# A Minibinder Against an Ester Cyclase, Mutation by Mutation

The target is an ester cyclase from Chloroflexota; the chain shown may be one domain of it.

Target sequence: MSIKENKAVIRRAYDLMNRGDLTGFFHLLAPEYTEHFTDRDMPLKQAKDSNTDFFTAFPDAHATIDDMVAEGDKVAVRETWTGTHRGEYMGIAATRKKINITNTLIVRIAGGKWAELWGTADELRLMRQLGAIPKM

Starting minibinder, the first running best: SRRARRRARRAELAEKQTNADLQKNVIGVLDRQGPSGSRTLFRQLKEIREAVLARIAELQRLLA

The structures and binding effects described here are all computed predictions; none has been measured.

## 1. V29P

Predicted annotation for V29P: strongly affinity-reducing. The starting design remains the running best.

V29 sits in the binder's first helix, where its small hydrophobic side chain rests against the target's M90. With proline in its place, the model no longer settles on a confident placement for the binder, so no new contact can be read at this position. A likely reason is that proline disrupts the middle of a helix, since its backbone nitrogen has no hydrogen to give to the helix's own bonding. On that reading, the mutation harms the helix that presents the side chains more than it harms one contact with M90.

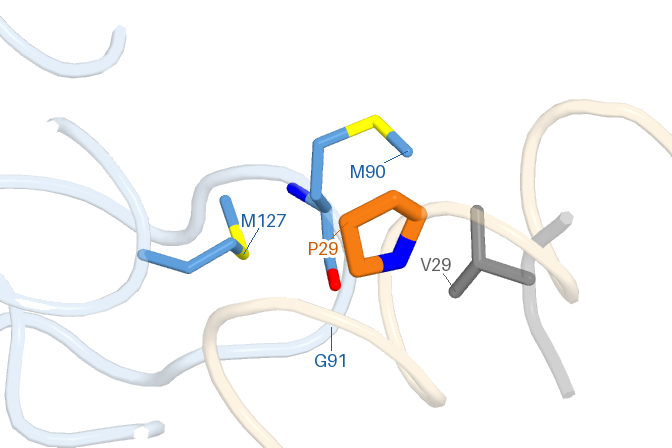
Close-up of V29P laid onto the earlier design's pose, with the old side chain in gray, the new one in orange, and target residues M90, G91 and M127 in blue. In every panel, a dashed line is a polar contact in that particular model; only those that persist from model to model count as bonds in the text.

## 2. V26T

Binding to the target is what is examined for the V26T mutant, and the predicted result is a large loss relative to the running best. The starting design is kept.

V26 lies in the first helix, one turn before V29, and packs against the target's I92 and M127. Both neighbors are hydrophobic. Threonine is close to valine in size but carries a hydroxyl group, and with it the predicted complex loses its confident pose. Because the two side chains are so similar in bulk, polarity is the plausible culprit: a hydroxyl placed between isoleucine and methionine gives up hydrophobic contact and may find no partner in return.

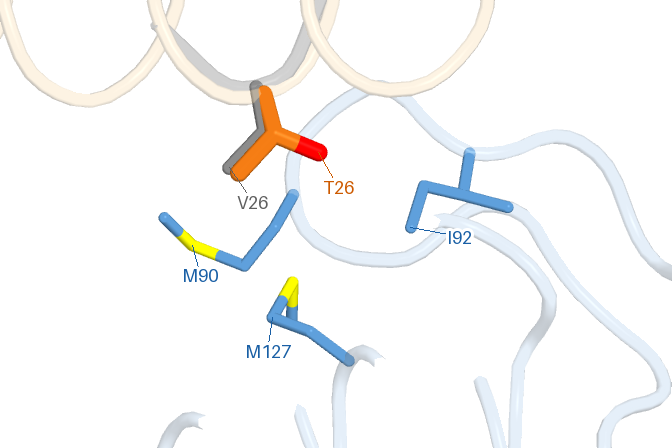
Close-up of V26T laid onto the earlier design's pose, with target residues M90, I92 and M127.

## 3. V26Y

After V26Y, the binder is expected to show a large loss in affinity relative to the running best, which is still the starting design.

This mutation returns to the same contact with I92 and M127 but changes size instead. Tyrosine is aromatic and much larger than valine, and it also ends in a hydroxyl. Once more the model finds no placement it can trust. The probable problem is bulk, as a side chain this large may not fit where valine sat. Taken with V26T, the result suggests that the position needs a side chain that is both hydrophobic and compact.

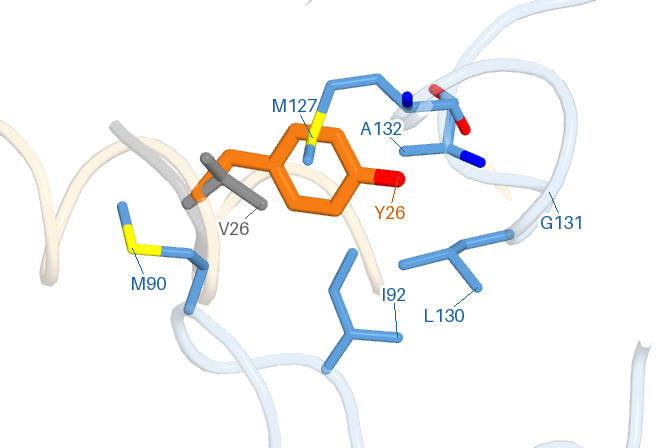
Close-up of V26Y laid onto the earlier design's pose, with target residues M90, I92, M127, L130, G131 and A132.

## 4. N19S

Predicted annotation for N19S: affinity-enhancing. The mutant becomes the running best.

N19, in the first helix, faces the target loop that runs from G131 to P134. Its side chain hydrogen-bonds to the backbone of G131 and packs against A132 and P134. Serine is smaller and keeps only the contact with P134, while the binder's E15, one turn earlier, now packs against P134 as well. The contacts do not fully explain the gain, since a hydrogen bond disappears and only one new contact is seen. Perhaps the smaller side chain lets the helix sit better against the loop.

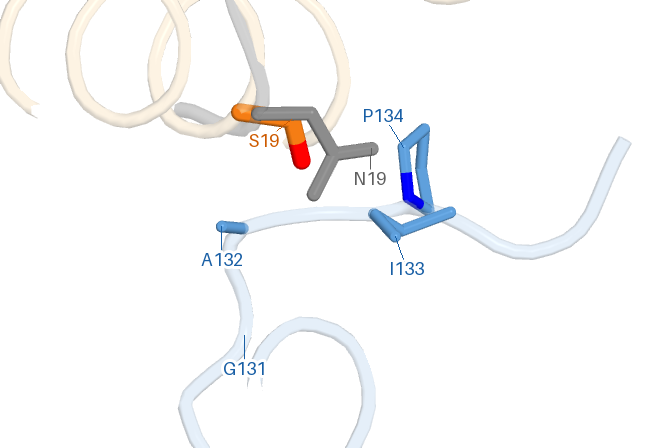
Close-up of N19S, with target residues G131, A132, I133 and P134.

## 5. V26Y

Binding to the target is what is examined for the V26Y mutant, this time with S19 in the background, and the predicted result is a large loss relative to the running best. The N19S design is kept.

In this background V26 touches M90 as well as I92 and M127, so it is surrounded by hydrophobic side chains of the target. Tyrosine again leaves the model without a dependable pose. The change at position 19 does not rescue the mutation, which fits the earlier inference that the large ring is too bulky for this site.

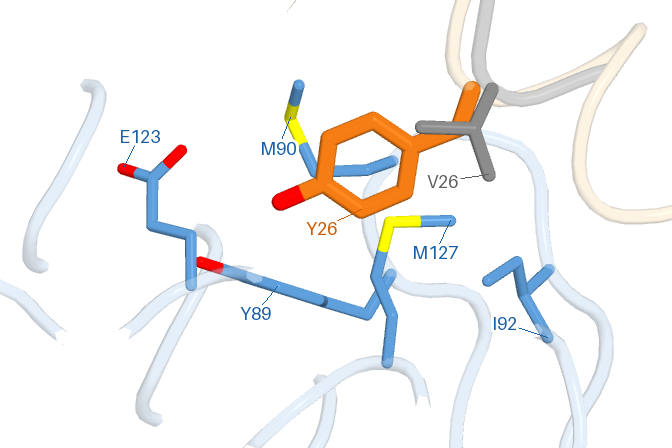
Close-up of V26Y in the N19S background, with target residues Y89, M90, I92, E123 and M127.

## 6. S36G

After S36G, the binder is expected to show parity in affinity with the running best. The mutation is not carried forward.

S36 belongs to the loop joining the binder's two helices and makes only marginal contact with the target's R40 and Q46. Glycine, which has no side chain beyond a hydrogen, is just as marginal, grazing R40, D41 and M42. Nearby, the binder's R39 no longer packs against the target's D39. The near-equal outcome suggests that serine's hydroxyl was contributing little here.

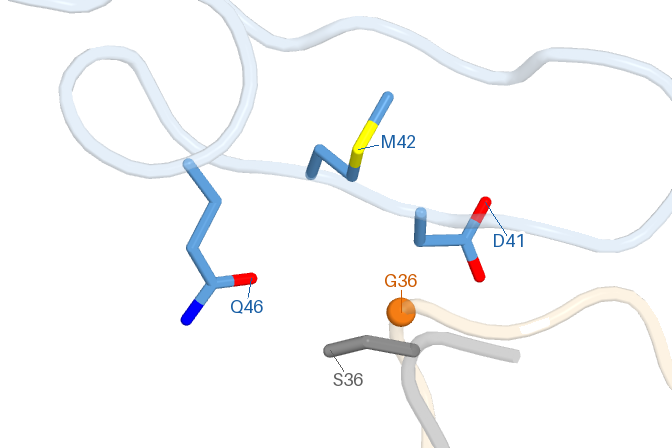
Close-up of S36G, with target residues D41, M42 and Q46.

## 7. S38T

Predicted annotation for S38T: strongly affinity-reducing. The N19S design remains the running best.

S38 sits at the end of the same loop, just before the second helix. It packs against the target's R40, and its side chain hydrogen-bonds to the target's E123. Threonine keeps the hydroxyl and adds a methyl group, yet the predicted pose is lost. As the hydrogen-bonding group is still present, the added bulk is the likelier cause, which would make this a tightly fitted position.

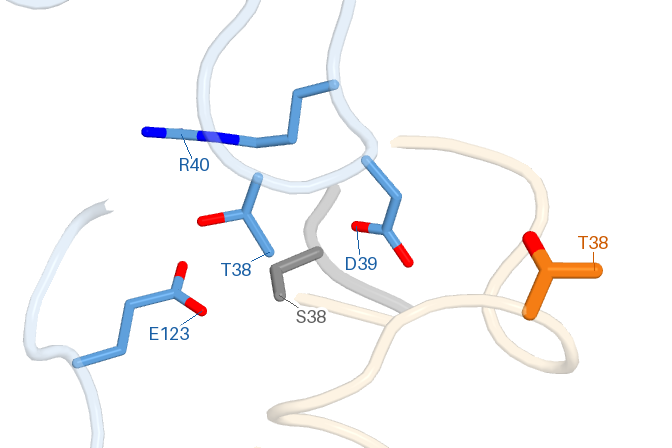
Close-up of S38T laid onto the earlier design's pose, with target residues T38, D39, R40 and E123.

## 8. L22K

Binding to the target is what is examined for the L22K mutant, and the predicted result is a gain over the running best. The mutation is carried forward, alongside N19S.

L22, in the first helix, packs against the target's A132. Lysine keeps that contact and adds I92 and G131, and its side chain hydrogen-bonds to the backbone of L130. The binder's S19 also gains a hydrogen bond to the backbone of G131, the same backbone that N19 engaged in the starting design. Lysine probably suits the site because its long carbon chain can pack while its charged end makes a polar bond, which leucine cannot do.

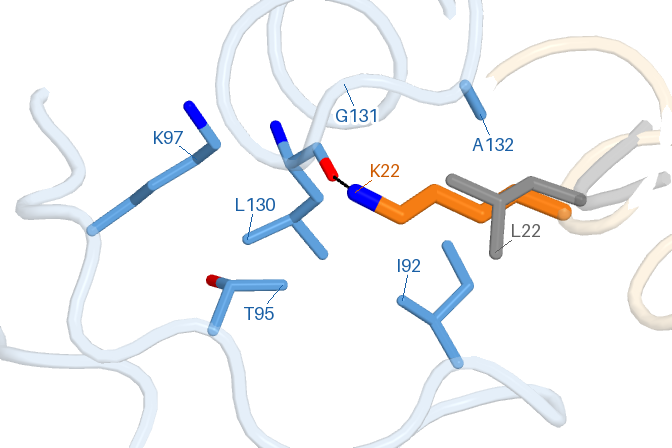
Close-up of L22K, with target residues I92, T95, K97, L130, G131 and A132.

## 9. K16H

After K16H, the binder is expected to show a gain in affinity over the running best. The mutant, now carrying K16H/N19S/L22K, takes over that role.

K16 lies near the start of the binder's contact with the target, in the first helix, and packs against P134. Histidine packs against the same proline. The differences appear around it: the side chain of E15 gains a hydrogen bond to the backbone of K135, while L45 in the second helix loses its contact with I133. Histidine's flat aromatic ring may suit a proline surface better than lysine's flexible chain, though the contacts alone cannot separate that effect from the new bond at E15.

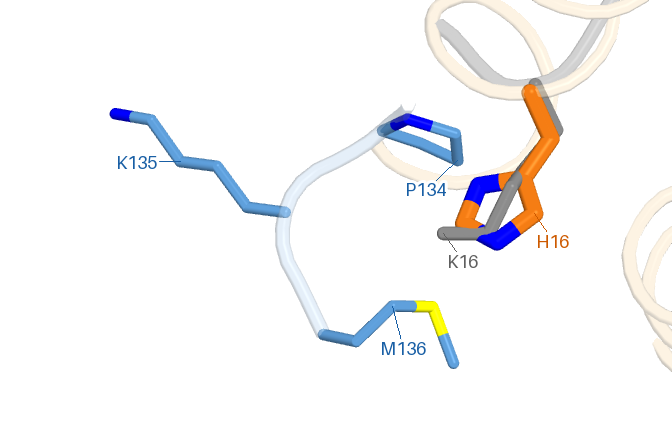
Close-up of K16H, with target residues P134, K135 and M136.

## 10. N25G

Predicted annotation for N25G: affinity-neutral. The K16H/N19S/L22K design stays in place.

N25, in the middle of the first helix, packs against the target's G91 and hydrogen-bonds to its backbone through the side chain. Glycine removes both interactions, leaving only faint contact with M90 and G91. That the prediction hardly changes suggests that this hydrogen bond adds little to the modelled affinity, even though it looks useful in the structure.

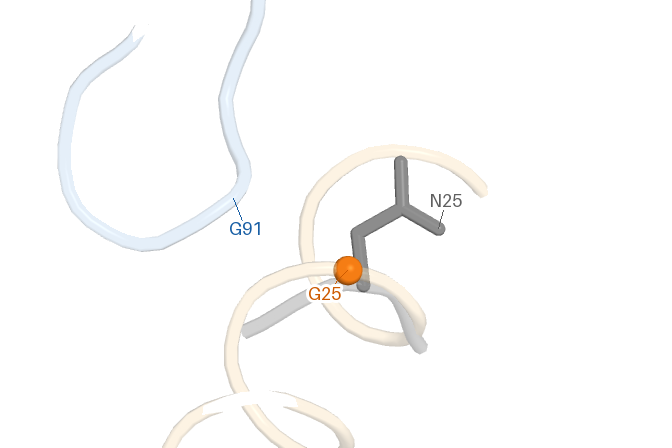
Close-up of N25G, with target residue G91.

## 11. N25T

Binding to the target is what is examined for the N25T mutant, and the predicted result is parity with the running best, which does not change.

Threonine replaces the same asparagine. It still packs against G91 but does not make the hydrogen bond to that residue's backbone. Elsewhere, the binder's S19 picks up a contact with I133. Like glycine, threonine does without the bond at no clear cost, which supports the inference that position 25 is tolerant.

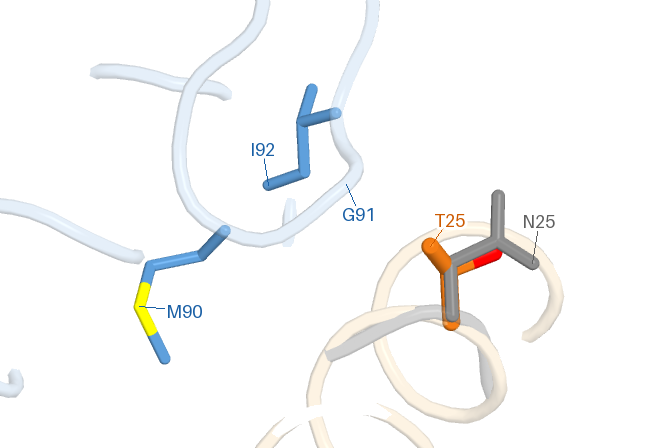
Close-up of N25T, with target residues M90, G91 and I92.

## 12. D21T

After D21T, the binder is expected to show parity in affinity with the running best, and the mutation is not adopted.

D21 is in the first helix but has no lasting contact with the target, and neither does the threonine that replaces it. The mutation removes a negative charge, and the prediction scarcely responds. This is the plain expectation for a side chain that lies away from the interface.

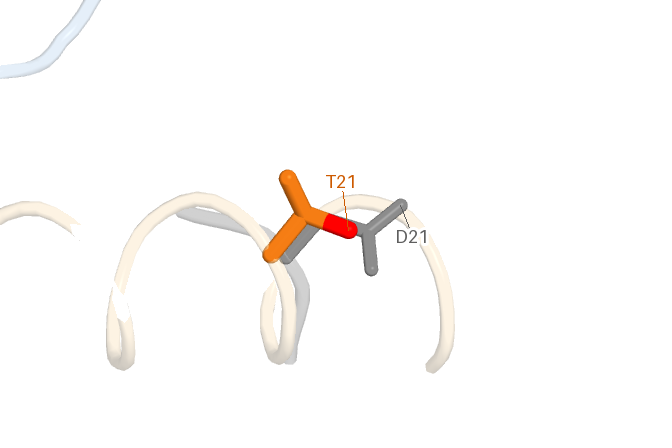
Close-up of D21T, where no target residue is close enough to be drawn.

## 13. Q23L

Predicted annotation for Q23L: strongly affinity-reducing. The running best is unchanged.

Q23, in the first helix, hydrogen-bonds through its side chain to the backbone of A132. Leucine stays in place and packs against A132, but it cannot form that bond. Other contacts shift too: K22 loses G131, S38 exchanges its hydrogen bond to E123 for one to D39, and L41 moves from M127 to L124. The likely lesson is that hydrophobic contact does not replace a polar partner for this exposed backbone.

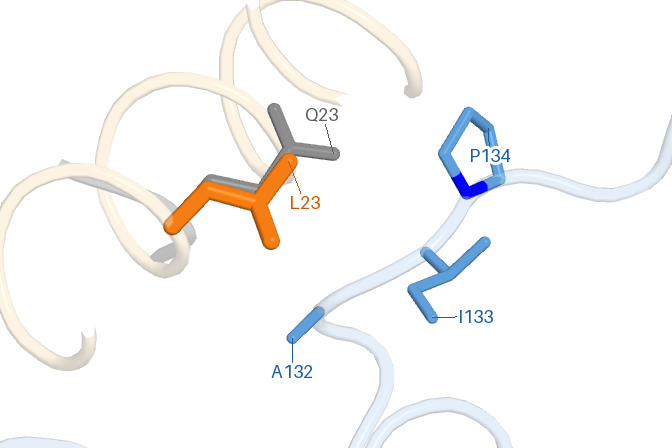
Close-up of Q23L, with target residues A132, I133 and P134.

## 14. Q23E

Binding to the target is what is examined for the Q23E mutant, and the predicted result is a large loss relative to the running best. Q23 is retained.

Glutamate is nearly the same size and shape as glutamine, but it replaces a neutral amide with a negatively charged carboxylate. Here the model cannot place the binder with confidence. Since size barely changes, charge is the natural suspect: the amide can both donate and accept hydrogen bonds, whereas the carboxylate can only accept.

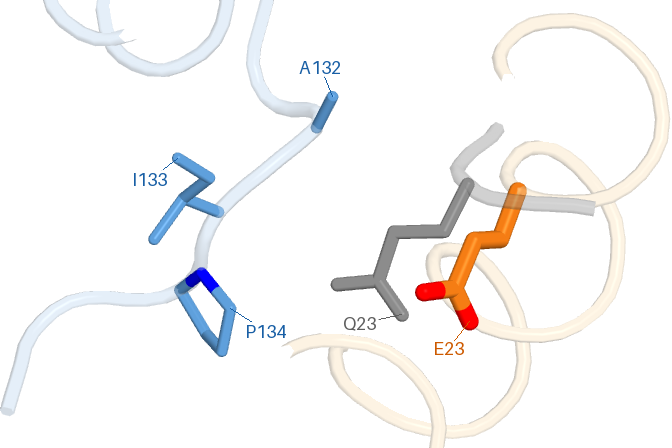
Close-up of Q23E laid onto the earlier design's pose, with target residues A132, I133 and P134.

## 15. R9Q

After R9Q, the binder is expected to show parity in affinity with the running best, which is retained.

R9 is in the early part of the first helix, before the stretch that meets the target. Neither arginine nor glutamine makes a steady contact there. Losing this positive charge has no clear predicted effect, consistent with a position outside the interface.

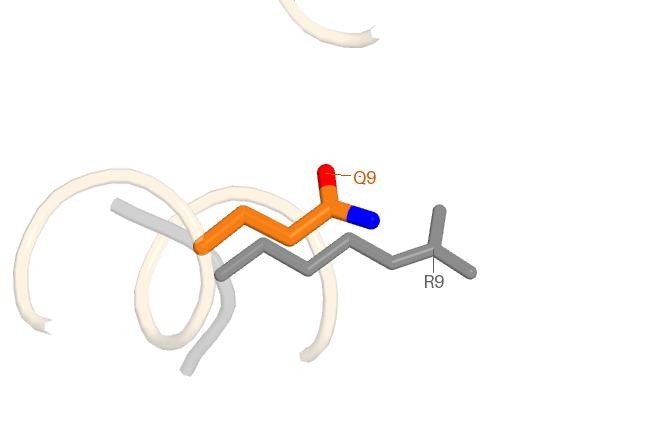
Close-up of R9Q, where no target residue is close enough to be drawn.

## 16. P35A

Predicted annotation for P35A: affinity-neutral. The K16H/N19S/L22K design is still the running best.

P35 is in the loop between the helices and only grazes the target's R40. Alanine is equally peripheral, lying near D39 and R40. Proline is more rigid than alanine, but the prediction shows no clear benefit from that rigidity here.

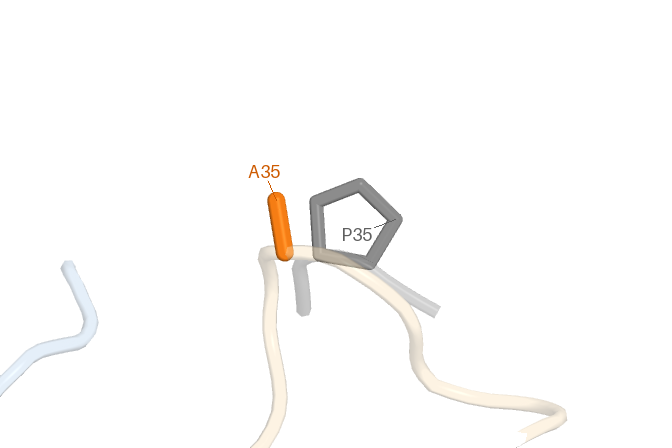
Close-up of P35A, where no target residue is close enough to be drawn.

## The final design

The overall best design is K16H/N19S/L22K, predicted to bind far better than the starting design.

Final minibinder: SRRARRRARRAELAEHQTSADKQKNVIGVLDRQGPSGSRTLFRQLKEIREAVLARIAELQRLLA

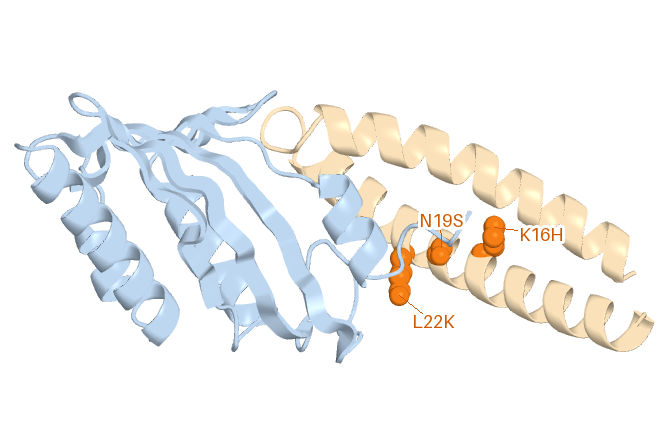
The whole final complex, with the target in pale blue, the binder in pale orange, and the side chains that differ from the start as orange spheres.

## What this target wants from a binder

The predictions favor a first helix that serves two kinds of surface. Around M90, I92 and M127 the target is hydrophobic, and position 26 should hold a compact, hydrophobic side chain such as valine: polar threonine and bulky tyrosine both fare far worse. V29 and L30 also pack against M90. Proline should be avoided at position 29, although that trial says more about keeping the helix intact than about which other side chains might fit.

Along the loop from L130 to K135, the target offers backbone groups for polar side chains to bond. Position 23 favors a neutral glutamine, as neither leucine nor negatively charged glutamate is an adequate substitute. Position 22 favors lysine, which can pack and hydrogen-bond at once. Serine is preferred to asparagine at 19 and histidine to lysine at 16, though the contacts explain these two gains less completely.

Where the second helix begins, position 38 favors serine over even the slightly larger threonine. The backbones of R39 and T40 bond to the target's D39, while L41, I48 and V52 supply hydrophobic contacts with the target; these positions were not varied, so their importance is inferred from the modelled structure alone.

Positions 9, 21, 25, 35 and 36 tolerate the mutations tried. Position 25 carries the useful warning: a hydrogen bond visible in a model is not necessarily one that the predicted affinity depends on.